# Tuning a helical minibinder against a DUF2087 protein

The target is a DUF2087 domain-containing protein from Bacillota: MSTTELYFEIEKFQDSEGRLTLFPAKRRNKIISLFYLATKFEADVIYTEKQINEIIEANHTFQDKWLLRRELINLGLLCRLTDGSEYWLSKEPPLIENLLL

The starting binder is an 86-residue miniprotein: SKEEIIEKNEKIIKKLKRHYRLVEALEKGPIGEQLLLAILMEAGVSEEEARKLAKDPKIQKKLKEKRERLEKLIEEHAKIVKEASQ

Folding the sequences together gives this model.
């Protein structure tokens, strides 16, 4: 089931430490990259904004944590209170097949 | 030469580490499951079958075994680099 083809697509956007090296231009690749980034958060944990920023910073190389955080929220993978005091991983993430239409 | 052995094995380690990080991500609960589904569909698996495979506990067991095998391979190549560097 797992194939070399799957590996090649993800390799384009990651380094050997698992960090995103760019935010892809194509929408499909953006969504896959965001789901990958979301795997770096733990379920059932409440994060502060500083903690979220630190995790995003550790997992990409292009110094745009604000963009990535916003994209995670807009896609519905990351949730927050309106005052930004608490962030958490969505317990019901969007269905990726509905996003890739 | 020792330099060629080191360079070759370091390249292999980098590739294995990328595989390791991908497999690790695929094991991460519901979000990892969704990522696996997308990867299977890109490989040509139908959406219905990919959904079934992504939720299959046997697939999670295979992912864990693959990650463990990758870890051992990384260690073996790192040992070759360490010995060639002495």
């Amino acid at each position: 089931m797992s194939t070399t083809e799957l590996y090649f697509e993800i390799e384009k956007f990651q380094d050997s430490e698992g960090r995103l090296t760019l935010f892809p231009a194509k929408r499909r690749n953006k969504i896959i990259s965001l789901f990958y980034l979301a795997t770096k958060f733990e379920a059932d944990v409440i994060y502060t904004e500083k903690q979220i920023n630190e995790i995003i910073e550790a997992n990409h190389t292009f110094q745009d944590k604000w963009l990535l955080r916003r994209e995670l929220i807009n896609l519905g993978l990351l949730c927050r209170l309106t005052d930004g005091s608490e962030y958490w991983l969505s317990k019901e993430p969007p269905l990726i097949e509905n996003l890739l239409l | 030469s020792k330099e060629e052995i080191i360079e070759k094995n370091e390249k292999i380690i980098k590739k294995l580490k990328r595989h390791y990080r991908l497999v690790e991500a695929l094991e991460k609960g519901p979000i990892g499951e969704q990522l696996l589904l997308a990867i299977l569909m890109e490989a040509g698996v139908s959406e219905e079958e990919a959904r079934k495979l992504a939720k299959d506990p046997k697939i999670q067991k295979k992912l864990k075994e693959k990650r463990e095998r990758l870890e051992k391979l990384i260690e073996e190549h790192a040992k070759i680099v360490k010995e060639a560097s002495q």

The site spans the target's N-terminal loops, a helical face carrying F35, Y36 and T39, and a stretch from P93 to E97. The binder's first helix lies against the loops and Y36, its second crosses from P93 and F35 to L6, and its third reaches E97.

All structures and binding outcomes here are computed, with none measured. Each design is built on and compared with the incumbent, the best so far. Substitutions always refer to the binder.

## 1. G32L/I39F

Problem: What does G32L/I39F do to predicted binding?

Solution: It weakens it greatly. In the binder's second helix, G32 grazes target T39 and I39 rests on target L6. With both enlarged, no reliable pose emerges. Crowding is plausible, but either substitution could be responsible.

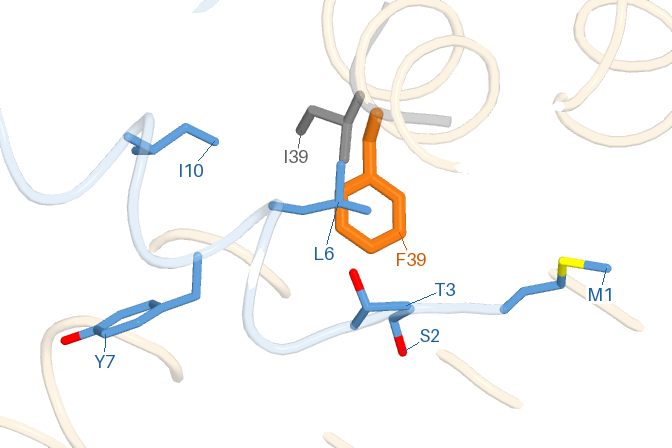
I39F overlaid on the incumbent's pose near target L6, Y7 and I10, with the old side chain gray, the new one orange and target residues blue. Throughout, dashed lines are the polar contacts of just the one model drawn; the text counts only contacts that most of the models share.

## 2. G32S/Q34M

Problem: How would G32S/Q34M change the modelled interaction?

Solution: It would weaken it sharply, leaving the pose uncertain. Binder Q34 lies against target F35, L95 and I96 and hydrogen-bonds to the I96 backbone. Methionine's side chain cannot donate such a bond, and even serine may be too large beside target T39.

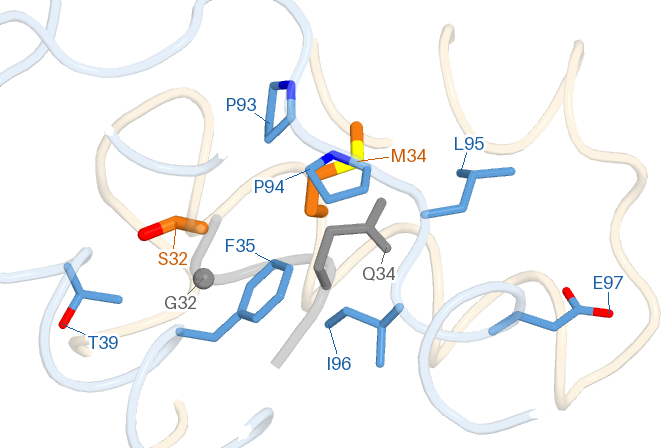
Q34M and G32S with target F35, T39, L95 and I96.

## 3. H19V/K28N

Problem: Is H19V/K28N predicted to be beneficial, detrimental or neutral?

Solution: Detrimental. In the binder's loop, K28 touches target T39 and forms a salt bridge with target E42. Asparagine keeps the T39 contact and bonds to its backbone, but gives up the charge pair, a possible cost. Binder H19 has no stable partner, and valine only brushes target E11. Binder R18 also loses target D15.

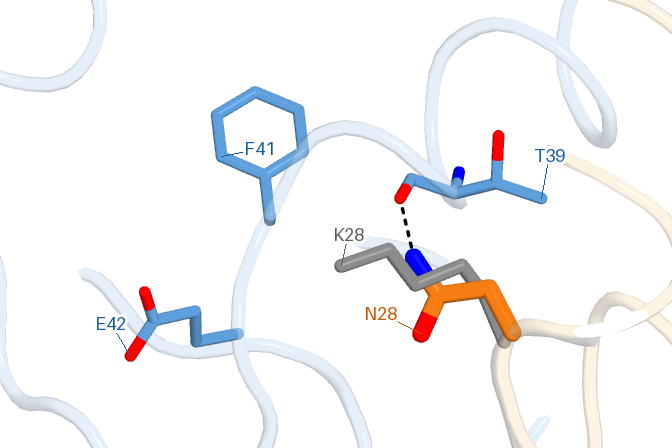
K28N with target T39, F41 and E42.

## 4. G32H/L35Y

Problem: How should we classify the computed effect of G32H/L35Y on affinity: enhancing, neutral or detrimental?

Solution: Strongly detrimental. Binder G32 and L35 face target T39 and Y36 respectively, and with rings at both positions the binder finds no convincing placement. The helices may sit too close here for that much bulk.

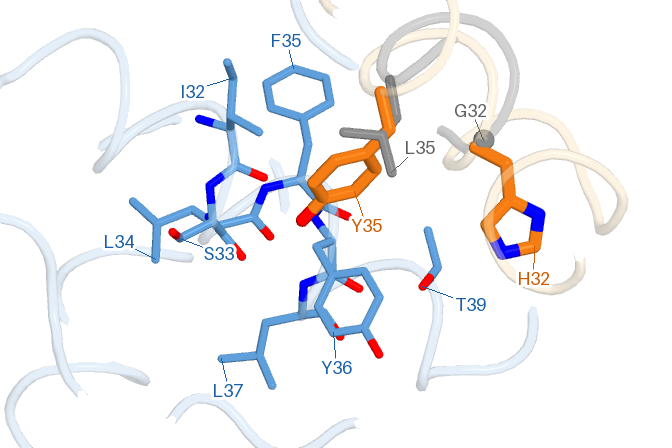
L35Y and G32H overlaid on the incumbent's pose near target F35, Y36 and T39.

## 5. M41K/E47K

Problem: A colleague expects M41K/E47K to bind more poorly than the incumbent. Does the prediction agree?

Solution: No, predicted binding is comparable. Binder E47, in the third helix, sits against the like-charged target E97. Lysine removes that repulsion but hardly reaches E97, and position 41 only skims it before and after. Binder L37 also loses its E97 contact, which may offset any gain.

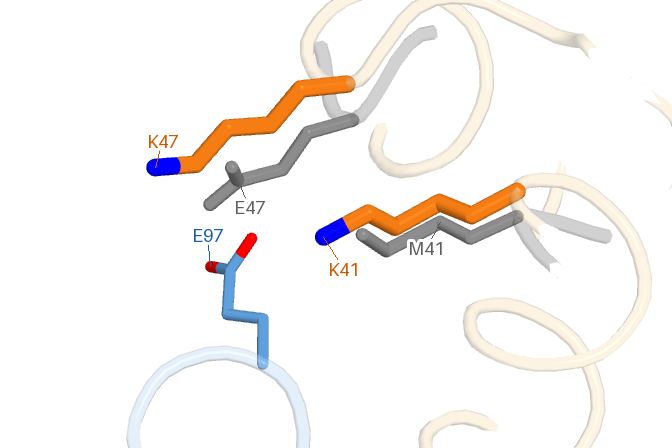
E47K and M41K with target E97.

## 6. E42K

Problem: What does E42K do to modelled binding?

Solution: Nothing notable. Binder E42 makes glancing contact with target E9, R28 and I32, while lysine forms a salt bridge with E9. Exposed charge pairs compete with water, which may explain the lack of benefit. The starting design remains the incumbent.

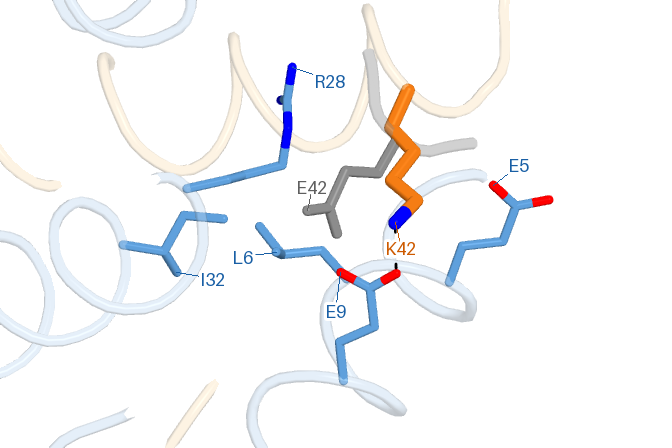
E42K with target E9, R28 and I32.

## 7. A25I/E42K

Problem: How would A25I/E42K change the predicted interaction?

Solution: It would weaken it severely, with no dependable pose. E42K alone is tolerated, so suspicion falls on A25I. Binder A25, in the first helix, nestles against target Y36 and T39, where a branched side chain probably does not fit.

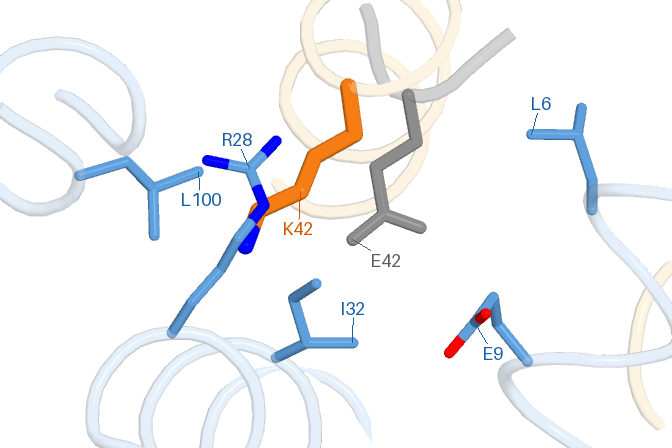
E42K overlaid on the incumbent's pose near target E9, R28 and I32.

## 8. A25V/L40Y

Problem: Which label fits the prediction for A25V/L40Y: beneficial, detrimental or neutral?

Solution: Detrimental, by a wide margin, and the pose is unresolved. Valine again puts a branch against target Y36 and T39. Binder L40 only grazes target M1 and L6, though tyrosine there could share the blame.

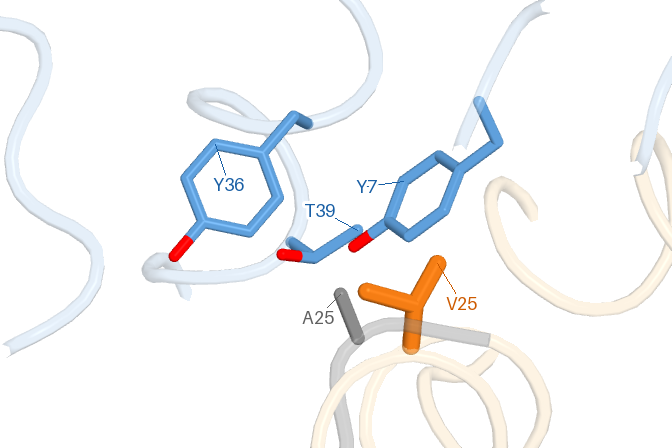
A25V with target Y7, Y36 and T39.

## 9. K28H/L40N

Problem: Is the modelled effect of K28H/L40N on affinity enhancing, neutral or detrimental?

Solution: Very detrimental. Histidine bonds to the backbone of target T39 and F41 but, like asparagine earlier, loses the salt bridge to target E42. Binder position 40 goes from skimming target M1 and L6 to skimming M1 and S2. These contacts do not readily explain so large a drop.

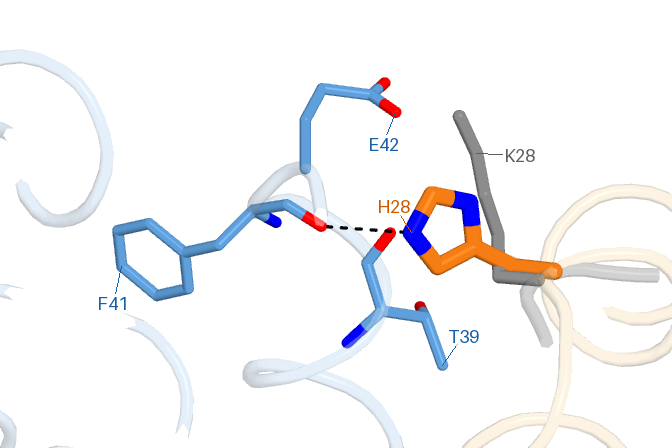
K28H with target T39, F41 and E42.

## 10. A25D/G32Q

Problem: Is my colleague right to expect weaker binding from A25D/G32Q?

Solution: Yes, it is predicted to be much weaker, with no trustworthy pose. Both small binder residues beside target T39 grow, and aspartate also brings a charge against target Y36. Tight packing would account for this and the earlier results at both positions.

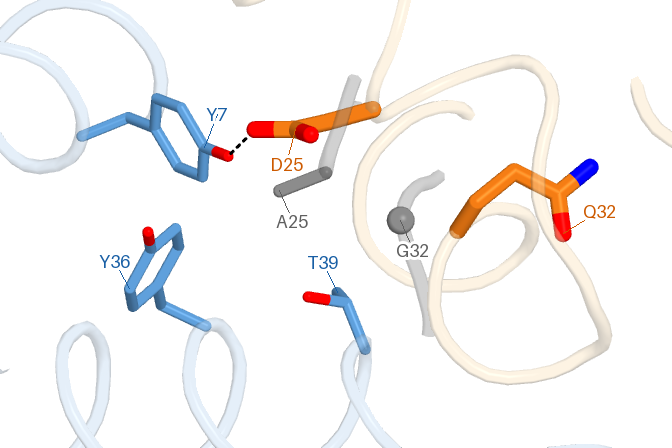
A25D and G32Q with target Y7, Y36 and T39.

## 11. L37A/I39V

Problem: What does L37A/I39V do to computed binding?

Solution: It weakens it. Alanine gives up binder L37's contact with target E97, while valine keeps target L6 and adds F8. Design 5 also loses that E97 contact without a net penalty, so the contacts leave the cause unclear. Trimming both side chains may loosen the second helix's packing.

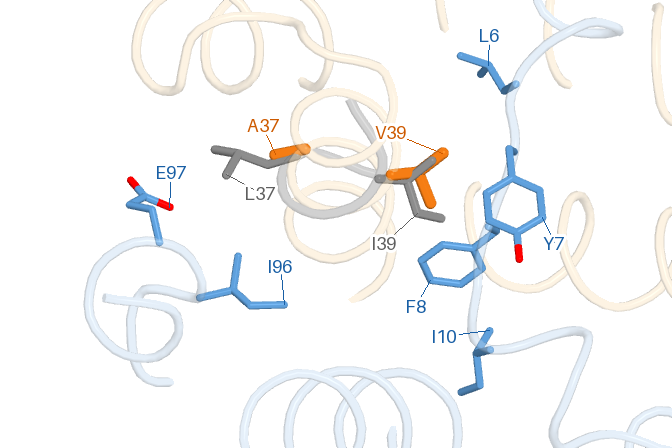
I39V and L37A with target L6, F8 and E97.

## 12. A38L

Problem: How would A38L change the modelled interaction?

Solution: It likely wouldn't change it. Binder A38 touches target I96, and leucine extends to I32 and L100, while binder L37 slips off target E97. This hydrophobic patch appears to have room to spare, but filling it brings no clear gain.

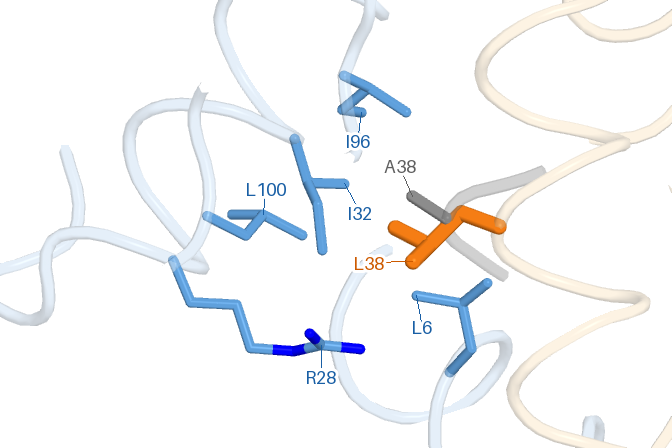
A38L with target I32, I96 and L100.

## 13. E47N

Problem: Does the prediction make E47N beneficial, detrimental or neutral?

Solution: Beneficial. Asparagine replaces a like-charge encounter with a hydrogen bond to target E97, although binder L37 loses its contact there. Lysine in design 5 also removes the acid but barely reaches E97, so the well-placed bond may be what matters. E47N is carried forward as the new incumbent.

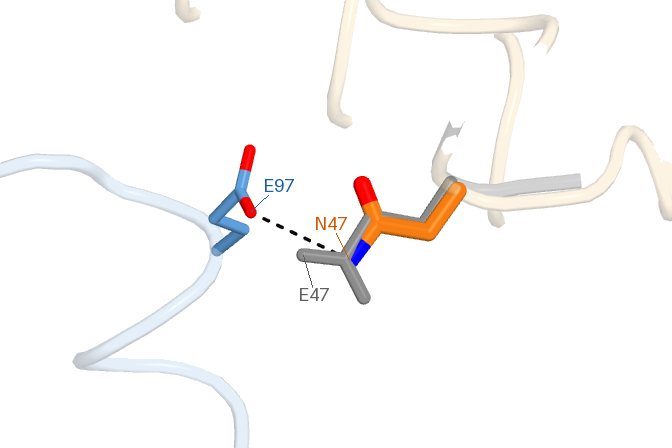
E47N with target E97.

## 14. R18Y/M41V

Problem: Would you class R18Y/M41V as enhancing, neutral or detrimental for predicted affinity?

Solution: Neutral. In the incumbent, binder R18 rests on target D15, and tyrosine spreads over E11, Q14, D15 and S16. However, valine drops position 41's faint contact with target E97, binder K14 leaves target S16, and binder L22 leaves target E11. Gains and losses may cancel.

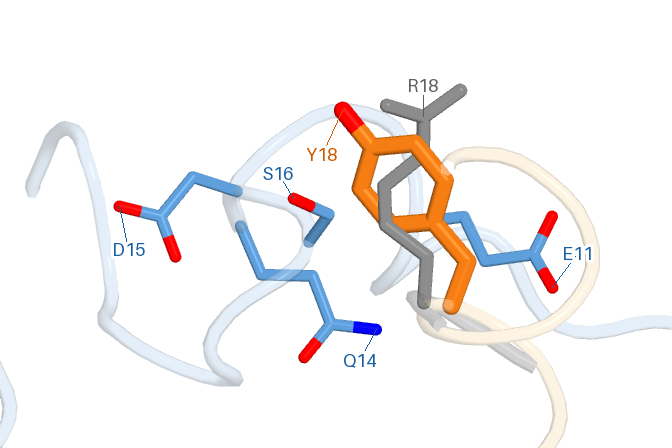
R18Y with target E11, Q14, D15 and S16.

## 15. R18K/E42K

Problem: My colleague thinks R18K/E42K binds more poorly than the incumbent. Do the models agree?

Solution: No, it is predicted to bind more strongly. Binder K18 keeps target D15, adds E11 and Q14, and hydrogen-bonds to the Q14 backbone, which suits an amine on this acidic loop. Position 42 trades repulsion from target E9 and a salt bridge with target R28 for contact with both, now with a like charge near R28.

E42K alone is neutral in the starting design, hinting that K18 matters, but the background differs and R18K is never tested alone. Both substitutions join the incumbent.

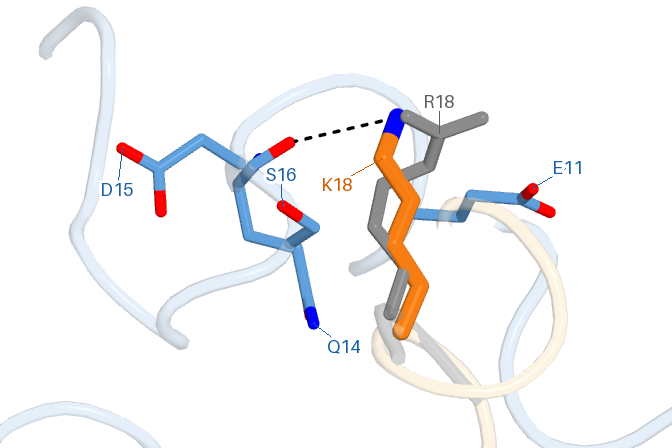
R18K with target E11, Q14, D15 and S16.

## 16. H19Y/L35Y

Problem: What does H19Y/L35Y do to predicted binding?

Solution: It weakens it drastically, and no credible pose remains. In the incumbent, binder H19 touches target Y7, and binder L35 fits against target I32, F35 and Y36. L35Y also appears in design 4, suggesting that tyrosine overfills this spot, though H19Y may contribute.

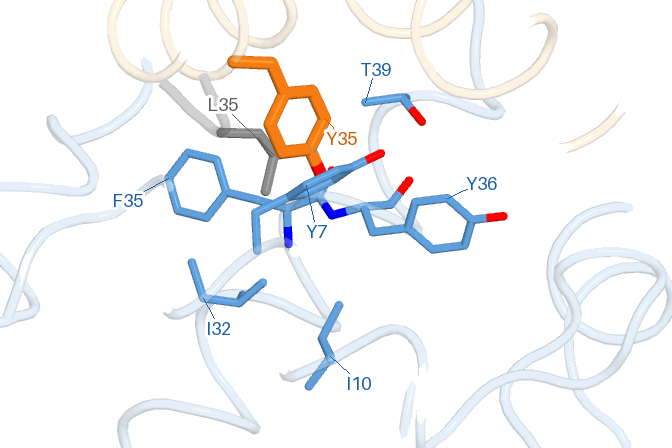
L35Y with target I32, F35 and Y36.

## 17. L22N/I39Y

Problem: How would L22N/I39Y change the computed interaction?

Solution: It would strengthen it. Binder position 22 switches from target Y7 and I10 to F8 and gains a hydrogen bond to Q14. Position 39 switches from target L6 to F8, E9 and I32. The target's loop seems to settle differently, with F8 engaged by both helices, and the pair is carried forward with the credit undivided.

Position 39 can therefore hold a ring, which makes G32L the likelier problem in design 1. Binder K28 also loses its salt bridge with target E42, so that pairing looks dispensable here.

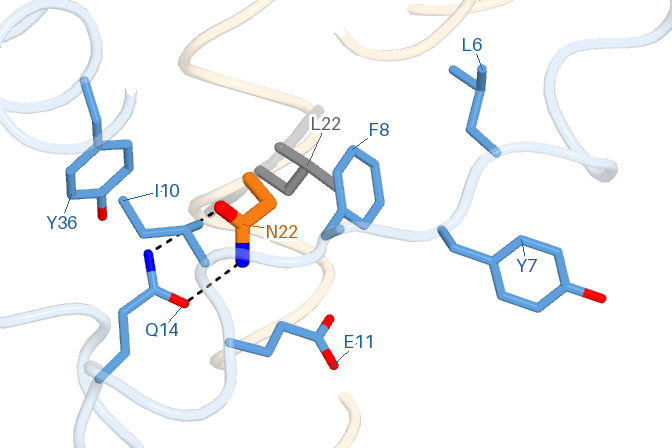
L22N with target Y7, F8, I10 and Q14.

## 18. I31F

Problem: Is I31F beneficial, detrimental or neutral in the prediction?

Solution: Neutral. Binder I31 sits among target F35, A38, T39, L89 and P93, and phenylalanine exchanges T39 for L77. Contacts elsewhere shift both ways. The pocket appears to accept either hydrophobic shape, and the incumbent stays.

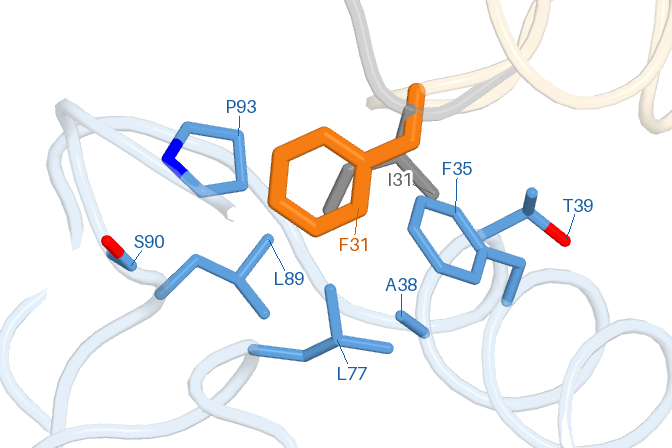
I31F with target F35, A38, L77, L89 and P93.

## What this target wants

Design 17 is the best overall, carrying R18K/L22N/I39Y/E42K/E47N. It has a confidently modelled interface and is predicted to bind far better than the start.

Its sequence is: SKEEIIEKNEKIIKKLKKHYRNVEALEKGPIGEQLLLAYLMKAGVSNEEARKLAKDPKIQKKLKEKRERLEKLIEEHAKIVKEASQ

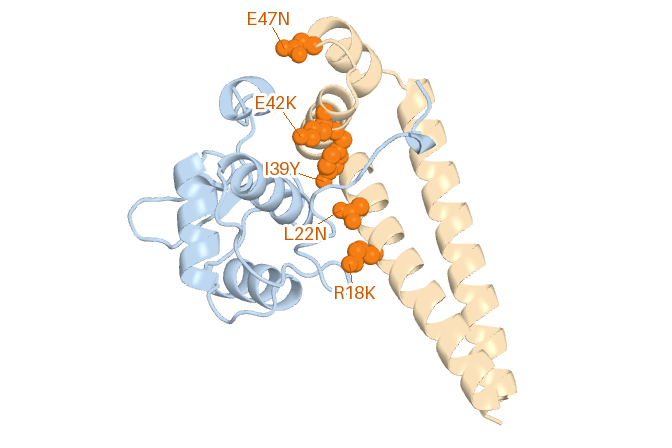
The final complex, with the target pale blue, the binder pale orange and side chains that differ from the start shown as orange spheres.

The predictions favor a snug, largely hydrophobic center. Binder position 31 takes isoleucine or phenylalanine in the pocket by target F35, L35 covers target I32, F35 and Y36, and Q34 bonds to the target's I96 backbone. Binder A25 and G32 are best left small beside target T39, whereas position 38 tolerates leucine.

Around that center, the models favor well-placed polar groups: binder K18 and N22 bonding to the target's E11–Q14 loop, with Y39 against target F8 and K42 beside target E9. Near target E97, they favor keeping binder R51's salt bridge and using neutral asparagine at 47, although its hydrogen bond is not evident in the final model.

They argue against an acid at binder position 47, added bulk at 25 or 32, and tyrosine at 35. Replacing K28 or Q34, or shrinking L37 and I39 together, also fares poorly. Apart from the acid, these warnings come from paired substitutions, so individual blame remains an inference.